User: The target is a BlaI/MecI/CopY family transcriptional regulator from Eubacteriales: MNNKLSPTEYQFMEIIWEHPDGVSSFDIYNQFSQSLSAKSTILSRIVKKGYARCEHKGKQVYYYANLTKRDYEKLIIQEDIKQKMGFNSFQKLFAAFCGKKGLTENQANQLRKLIEEMEDDE

The starting binder is a nanobody: QVQLQESGGGLVQPGGSLRLSCAASGTGSIYVQLGWYRQAPGKERELVASITYNGYAKYAESVEGRFTISRDNVKNTLYLQMNSLKPEDTAMYYCRDKFRDSWGQGTQVTVSS

Computed backbone of the complex, before any changes:
Amino acid sequence: MNNKLSPTEYQFMEIIWEHPDGVSSFDIYNQFSQSLSAKSTILSRIVKKGYARCEHKGKQVYYYANLTKRDYEKLIIQEDIKQKMGFNSFQKLFAAFCGKKGLTENQANQLRKLIEEMEDDE
Amino acid sequence: QVQLQESGGGLVQPGGSLRLSCAASGTGSIYVQLGWYRQAPGKERELVASITYNGYAKYAESVEGRFTISRDNVKNTLYLQMNSLKPEDTAMYYCRDKFRDSWGQGTQVTVSS
Repeated sequence: MNNKLSPTEYQFMEIIWEHPDGVSSFDIYNQFSQSLSAKSTILSRIVKKGYARCEHKGKQVYYYANLTKRDYEKLIIQEDIKQKMGFNSFQKLFAAFCGKKGLTENQANQLRKLIEEMEDDE
Repeated sequence: QVQLQESGGGLVQPGGSLRLSCAASGTGSIYVQLGWYRQAPGKERELVASITYNGYAKYAESVEGRFTISRDNVKNTLYLQMNSLKPEDTAMYYCRDKFRDSWGQGTQVTVSS
């Protein structure tokens, strides 16, 4: 999925998530050892993917998250489930979770298989 | 696929108000950046306002102070409150999910004396 943060982008994004009031590019760069141009490219990709935004404040650029880490993780899990299960299967499973009745035996087995597939991917 | 459905358009007098809504399909889905765009006949589609999941909004200069974008992340609904409407606001208004590059069908807003 093109919207997923790469492992390196995720590391940079974690710094941004730790600073809900914003963090300067300088403070981010000091956390990592890549070249300046590589760090700039990594941050640019995060912004292009929409998970962060930047503002110029004088000579410095400040970064802000557009969603929390928790919401990002929900988004990625949901997109992975949709891709692996298909849209119709995801809708049925989600409706079962949101329904007032408990899961049927078939629905519980389907969920168990999905969890096992996620464990195998680790 | 995301499906977006706009509503709330109509005919209104100059100085009036309208509230547009956009229902996004997919209960529990996260829409990182949603926006309203508009297109008048013979003109290019332009950004009106956008809003991030955590509520950071941006506005076109022509509507700042008159329009307010908002969203309900529980209902996955995007809103545009349009106040002090002018004839130049007449256009088809579209809801967009930027990162899935998905558009609604549009709702017509007509401001006429």

Where do they meet?

Expert: The site spans target helix residues such as K49, D71, L75, Q78, K82 and F94, strand residues R53 and A65, and loop residues N66 and L67. The nanobody's CDR1 lies against the helices, CDR2 runs along target A65 to L67, and CDR3 reaches target K49 and E79. Numbering is sequential along each chain, with no antibody scheme. Every structure and binding verdict here is computed, not measured.

User: Each trial builds on the best design so far, the incumbent. Is F99N, in CDR3, predicted to strengthen or weaken binding?

Expert: Predicted to weaken it. Binder F99 rests against target K49, and with asparagine the complex has no reliable placement. A small polar amide probably cannot replace a broad ring lying along a lysine's hydrocarbon stem. F99 stays.

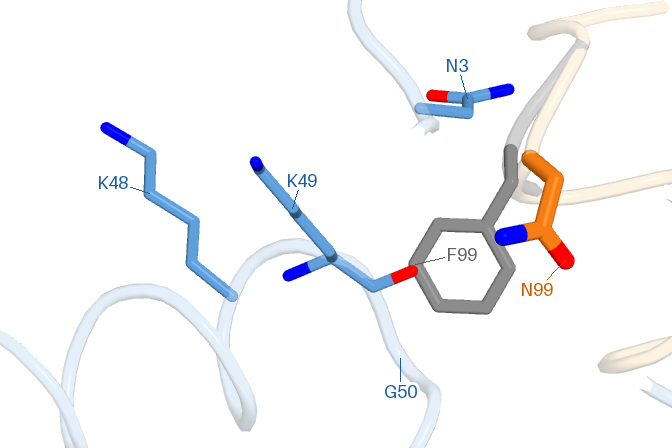
F99N laid onto the earlier pose near target N3, K48 and K49, with the old side chain gray, the new one orange and target residues blue. Throughout, dashed lines are the polar contacts of just the one model drawn; the text follows the consensus of the predictions, so the two can differ.

User: Is T27L, in CDR1, a stronger or weaker binder than the incumbent?

Expert: Stronger, by prediction, so it is carried forward. Both side chains touch target F94, but leucine is longer and wholly nonpolar, which likely suits that aromatic ring better. Elsewhere, binder F99 gains a contact with target M1.

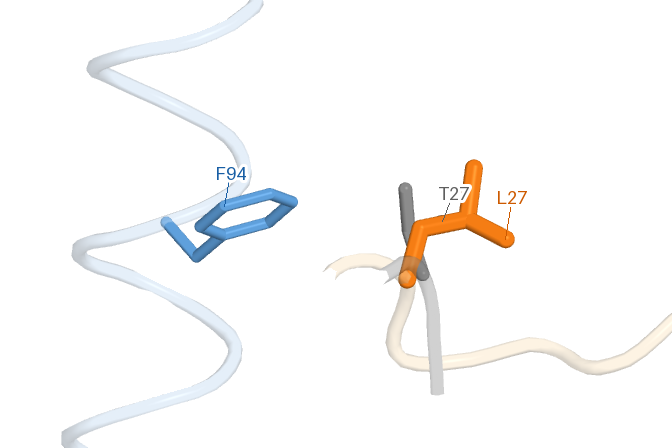
T27L beside target F94.

User: Does F99Y represent an improvement?

Expert: No, a large predicted regression. In the incumbent, F99 nestles among target M1, N3, Y51 and L75, while the tyrosine variant cannot be placed with confidence. The added hydroxyl may be awkward in that partly greasy space. F99 is kept.

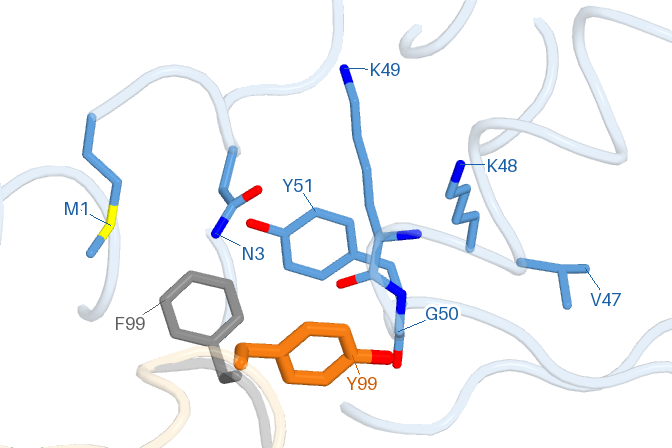
F99Y laid onto the earlier pose near target M1, N3, K49 and Y51.

User: Does V32P, in CDR1, improve binding?

Expert: No, it makes predicted binding much worse. Binder V32 touches target G50 and L67, and with proline no dependable pose emerges. Proline restricts the backbone, which this version of the loop may not accommodate. Valine remains.

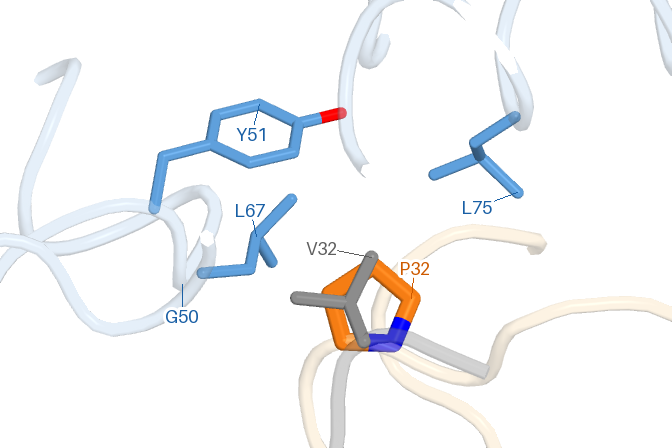
V32P with target G50, Y51, L67 and L75.

User: How does S29L with Q33I, both in CDR1, stack up against the incumbent?

Expert: Ahead of it in the prediction, and both changes are adopted. Binder S29 hydrogen-bonds to target K82, whereas leucine lies against Q78, K82 and F90, trading a polar link for nonpolar packing. Binder Q33 has no consistent contact, and isoleucine only grazes target G50 and N66. Binder L27 also gains a backbone hydrogen bond to target Q91. The contacts point toward L29, but neither change is tested alone.

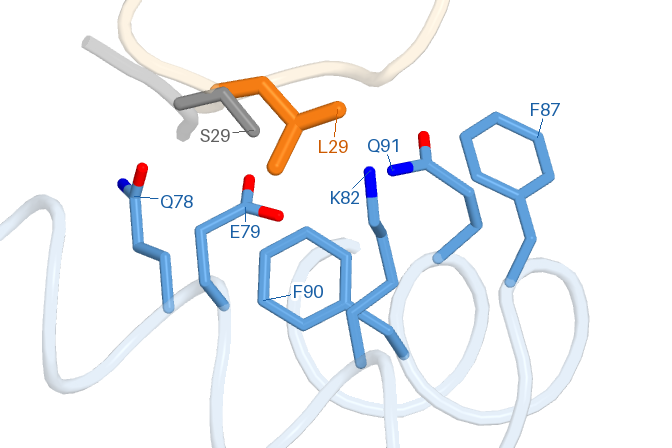
S29L among target Q78, K82, F87 and F90.

User: Is I30F in CDR1, with N54Y in CDR2, predicted to strengthen or weaken binding?

Expert: Predicted to weaken it sharply, so neither is kept. Binder I30 sits against target D71, K74 and L75, with its backbone bonded to Q78. Binder N54 hydrogen-bonds to the backbone of target A65 and pairs backbone to backbone with N66. The variant has no trustworthy pose. Either new ring could crowd a close fit.

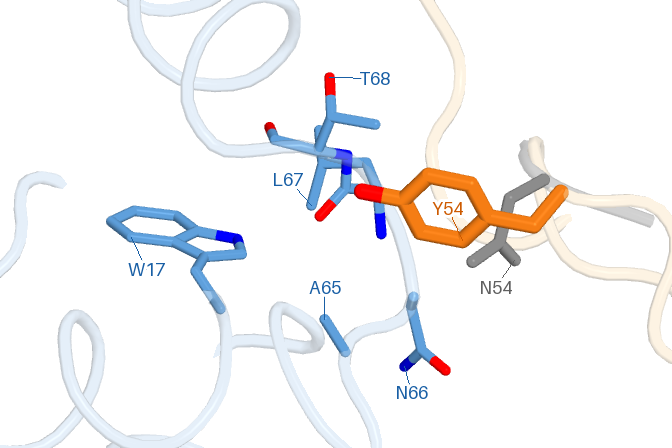
N54Y laid onto the earlier pose near target A65, N66 and L67.

User: Is L29Y with N54L stronger or weaker than the incumbent?

Expert: Far weaker, as modelled, and the incumbent holds. No convincing pose preserves the packing of binder L29 on target Q78, K82 and F90, or the bonds from binder N54 to target A65 and N66. Leucine has no side-chain group for hydrogen bonding, and tyrosine may be too bulky at 29, but the effects cannot be separated.

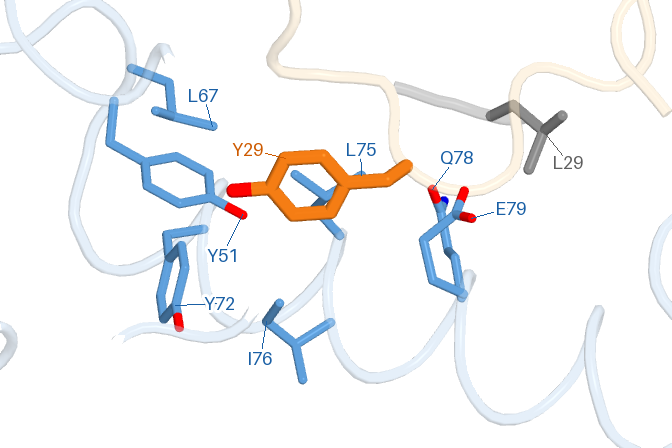
L29Y laid onto the earlier pose near target L75, Q78 and E79.

User: Does L27P with L29S represent an improvement?

Expert: No, a large computed regression, and both leucines stay. The nanobody adopts a different pose in which neither position holds a lasting contact. Binder 27 loses target F94 and Q91, and binder 29 loses Q78, K82 and F90. Both changes shed nonpolar surface, and proline also lacks a backbone NH, so several causes are plausible.

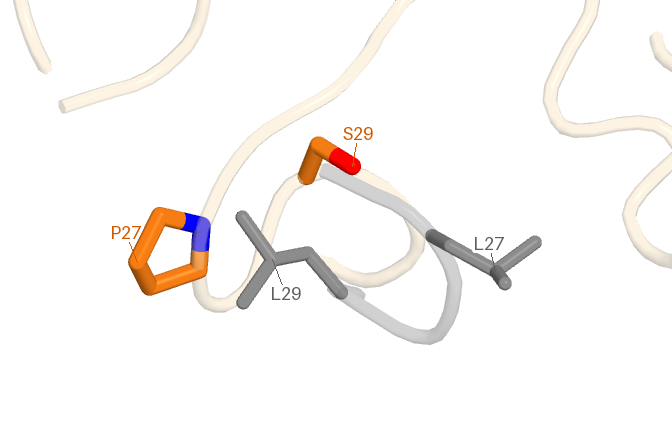
L27P and L29S, with the earlier binder laid onto the variant's pose.

User: Does F99Y improve binding now that L29 and I33 are present?

Expert: No, predicted binding is worse, though less drastically than before. Tyrosine touches target N3, K49 and Y51 and hydrogen-bonds to Y51, but gives up phenylalanine's contacts with M1 and L75. The backbone bonds from binder L27 to target Q91 and binder I30 to target Q78 also vanish. The new bond apparently fails to repay those losses, and F99 remains.

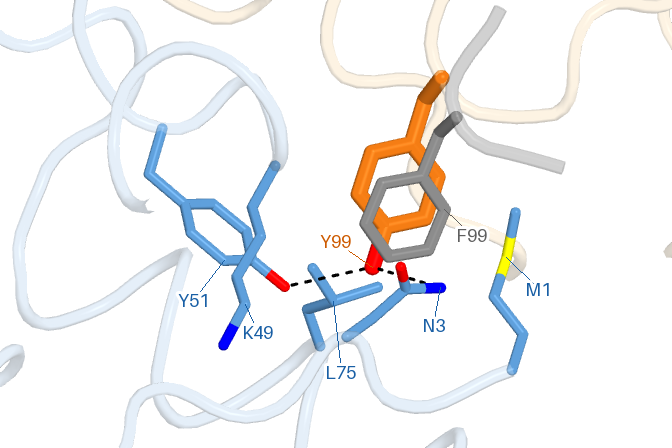
F99Y with target M1, N3, K49, Y51 and L75.

User: How does G28P, in CDR1, stack up against the incumbent?

Expert: Far behind it in the prediction, so glycine stays. The backbone of binder G28 hydrogen-bonds to target Q78, and the proline variant finds no credible placement. Glycine allows backbone angles that proline forbids, and the loop may need them to approach the helix.

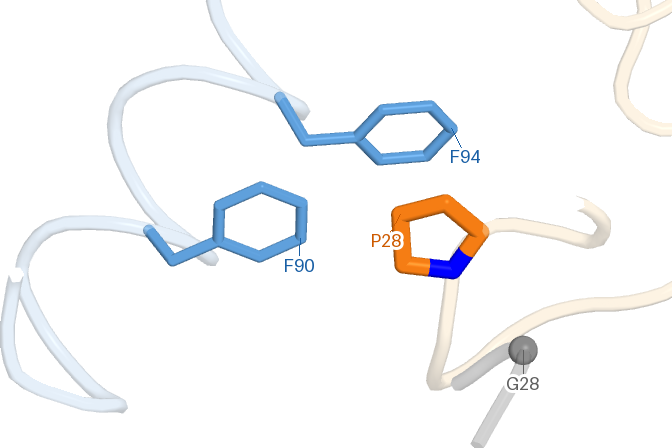
G28P near target F90 and F94.

User: Is I30F with Y56L, a CDR2 change, predicted to strengthen or weaken binding?

Expert: Predicted to weaken it greatly, and the pair is dropped. Binder I30 normally fits against target D71, K74 and L75, while binder Y56 lies on target R53 and hydrogen-bonds to E55. Leucine offers neither ring nor hydroxyl, and the pose becomes uncertain. Both variants containing F30 fare badly, but each carries another change.

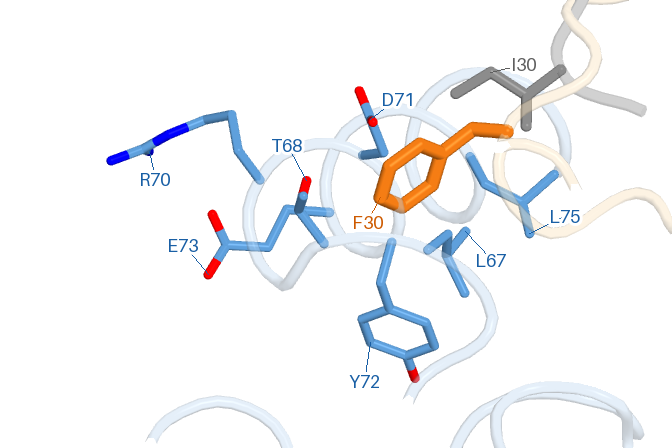
I30F laid onto the earlier pose near target L67, D71 and L75.

User: Is L29S with Y53R, in CDR2, stronger or weaker than the incumbent?

Expert: Much weaker, by prediction, with no settled pose, so neither is adopted. Serine removes the leucine's surface facing target Q78, K82 and F90. Binder Y53 covers target L67 and D71; arginine might in principle pair with the aspartate, but would probably cover the leucine less well. Either change could be responsible.

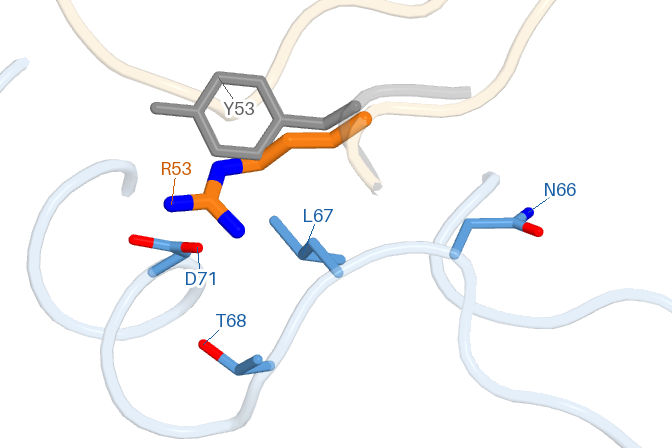
Y53R laid onto the earlier pose near target N66, L67 and D71.

User: Does L29K with R100K, in CDR3, represent an improvement?

Expert: No, a steep predicted regression that leaves the pose unresolved and the incumbent in place. Lysine at binder 29 would put positive charge beside target K82, where leucine packs. Binder R100 forms a salt bridge with target E79, despite also lying near K82. Lysine keeps that charge with a different reach and shape. Neither effect is isolated.

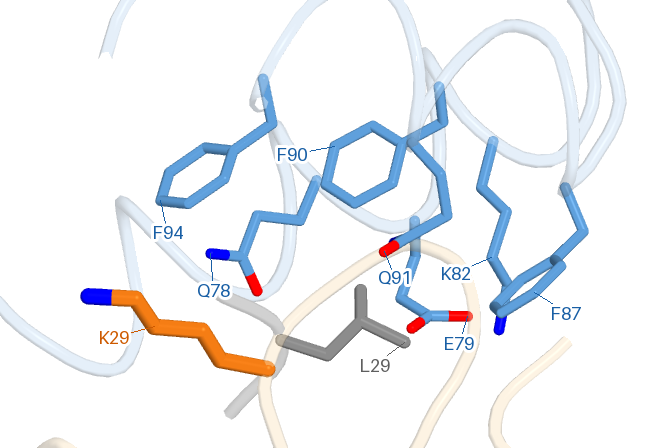
L29K laid onto the earlier pose near target Q78, K82 and F90.

User: Does Y56Q improve binding?

Expert: No, it makes computed binding much worse, so Y56 stays. Glutamine still touches target R53 but loses the hydrogen bond to E55. The pose shifts, binder V32 leaves target L67, and binder N54 loses its bonds to target A65 and N66. This suggests that the tyrosine helps hold CDR2 in position.

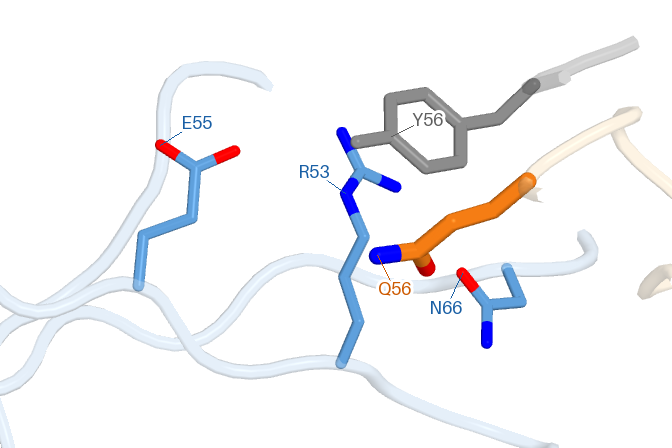
Y56Q with target R53, E55 and N66.

User: How does V32P stack up against the present incumbent?

Expert: Ahead of it, as predicted, and it is carried forward. Valine touches target L67, while proline settles against L75. The same change fares very badly before S29L and Q33I are present, so those neighbours may create a loop shape that proline can stabilize. The contacts alone do not explain the reversal.

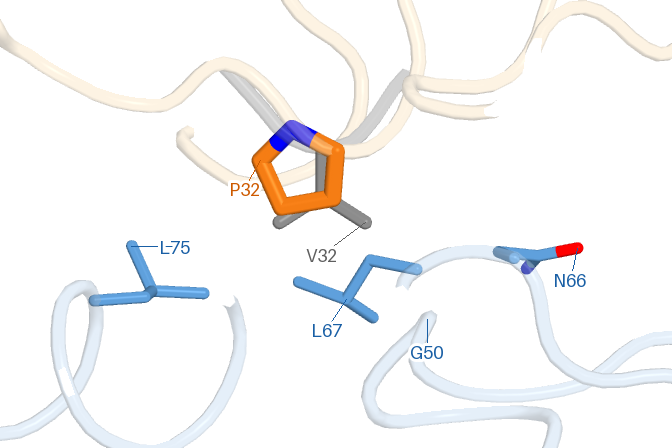
V32P with target G50, N66, L67 and L75.

User: Is Y53G predicted to strengthen or weaken binding?

Expert: Predicted to weaken it severely, and tyrosine is retained. Glycine removes the whole side chain resting on target L67 and D71, and no reliable pose remains. Lost packing and a looser CDR2 backbone are both likely contributors.

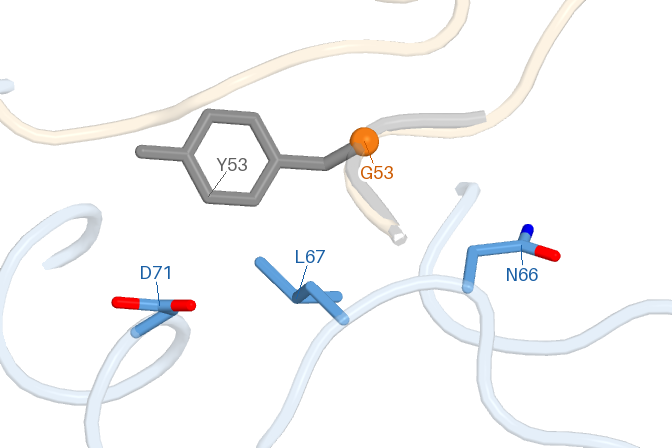
Y53G laid onto the earlier pose near target N66, L67 and D71.

User: Is L27Y stronger or weaker than the incumbent?

Expert: Neither, about on par in the prediction, so leucine stays. Tyrosine exchanges the contact with target F94 and the backbone bond to Q91 for a contact with C98, while binder S25 picks up target F87. The gains and losses seem to balance.

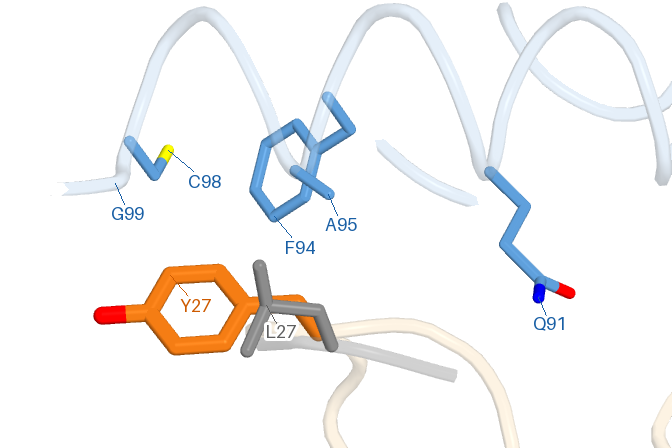
L27Y with target Q91, F94 and C98.

User: Which design is best overall, and what does this target want?

Expert: The best carries T27L, S29L, V32P and Q33I. It is predicted to bind far better than the start, with a confidently modelled interface: QVQLQESGGGLVQPGGSLRLSCAASGLGLIYPILGWYRQAPGKERELVASITYNGYAKYAESVEGRFTISRDNVKNTLYLQMNSLKPEDTAMYYCRDKFRDSWGQGTQVTVSS

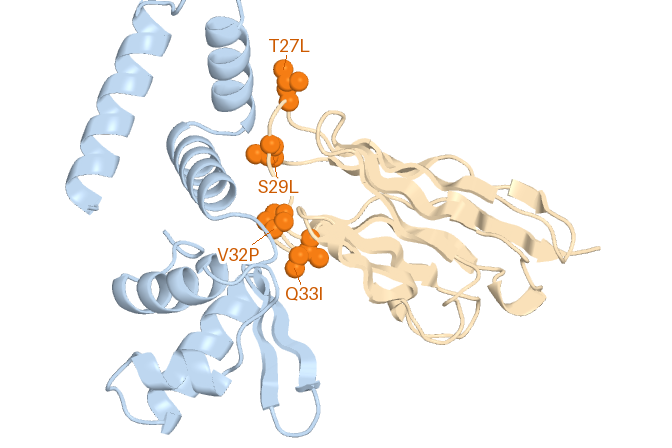
The whole final complex, with the target pale blue, the binder pale orange and side chains that differ from the start as orange spheres.

The predictions favor a largely nonpolar CDR1 against the target's helices: leucine at 27 on F94, with tyrosine about as good, leucine at 29 on Q78, K82 and F90, and isoleucine at 30 on D71, K74 and L75. They favor glycine at 28, whose backbone bonds to target Q78, and proline at 32 only alongside L29 and I33.

In CDR2, they favor keeping Y53 over target L67 and D71, N54 bonded to target A65 and N66, and Y56 against target R53 and E55. In CDR3, they favor F99 among target N3, Y51, L75 and E79, with R100 paired to E79. Support for I30, N54 and R100 comes only from contacts and paired changes.

The clearest things to avoid, by these predictions, are proline at binder 28, glycine at 53, glutamine at 56, and asparagine or tyrosine at 99.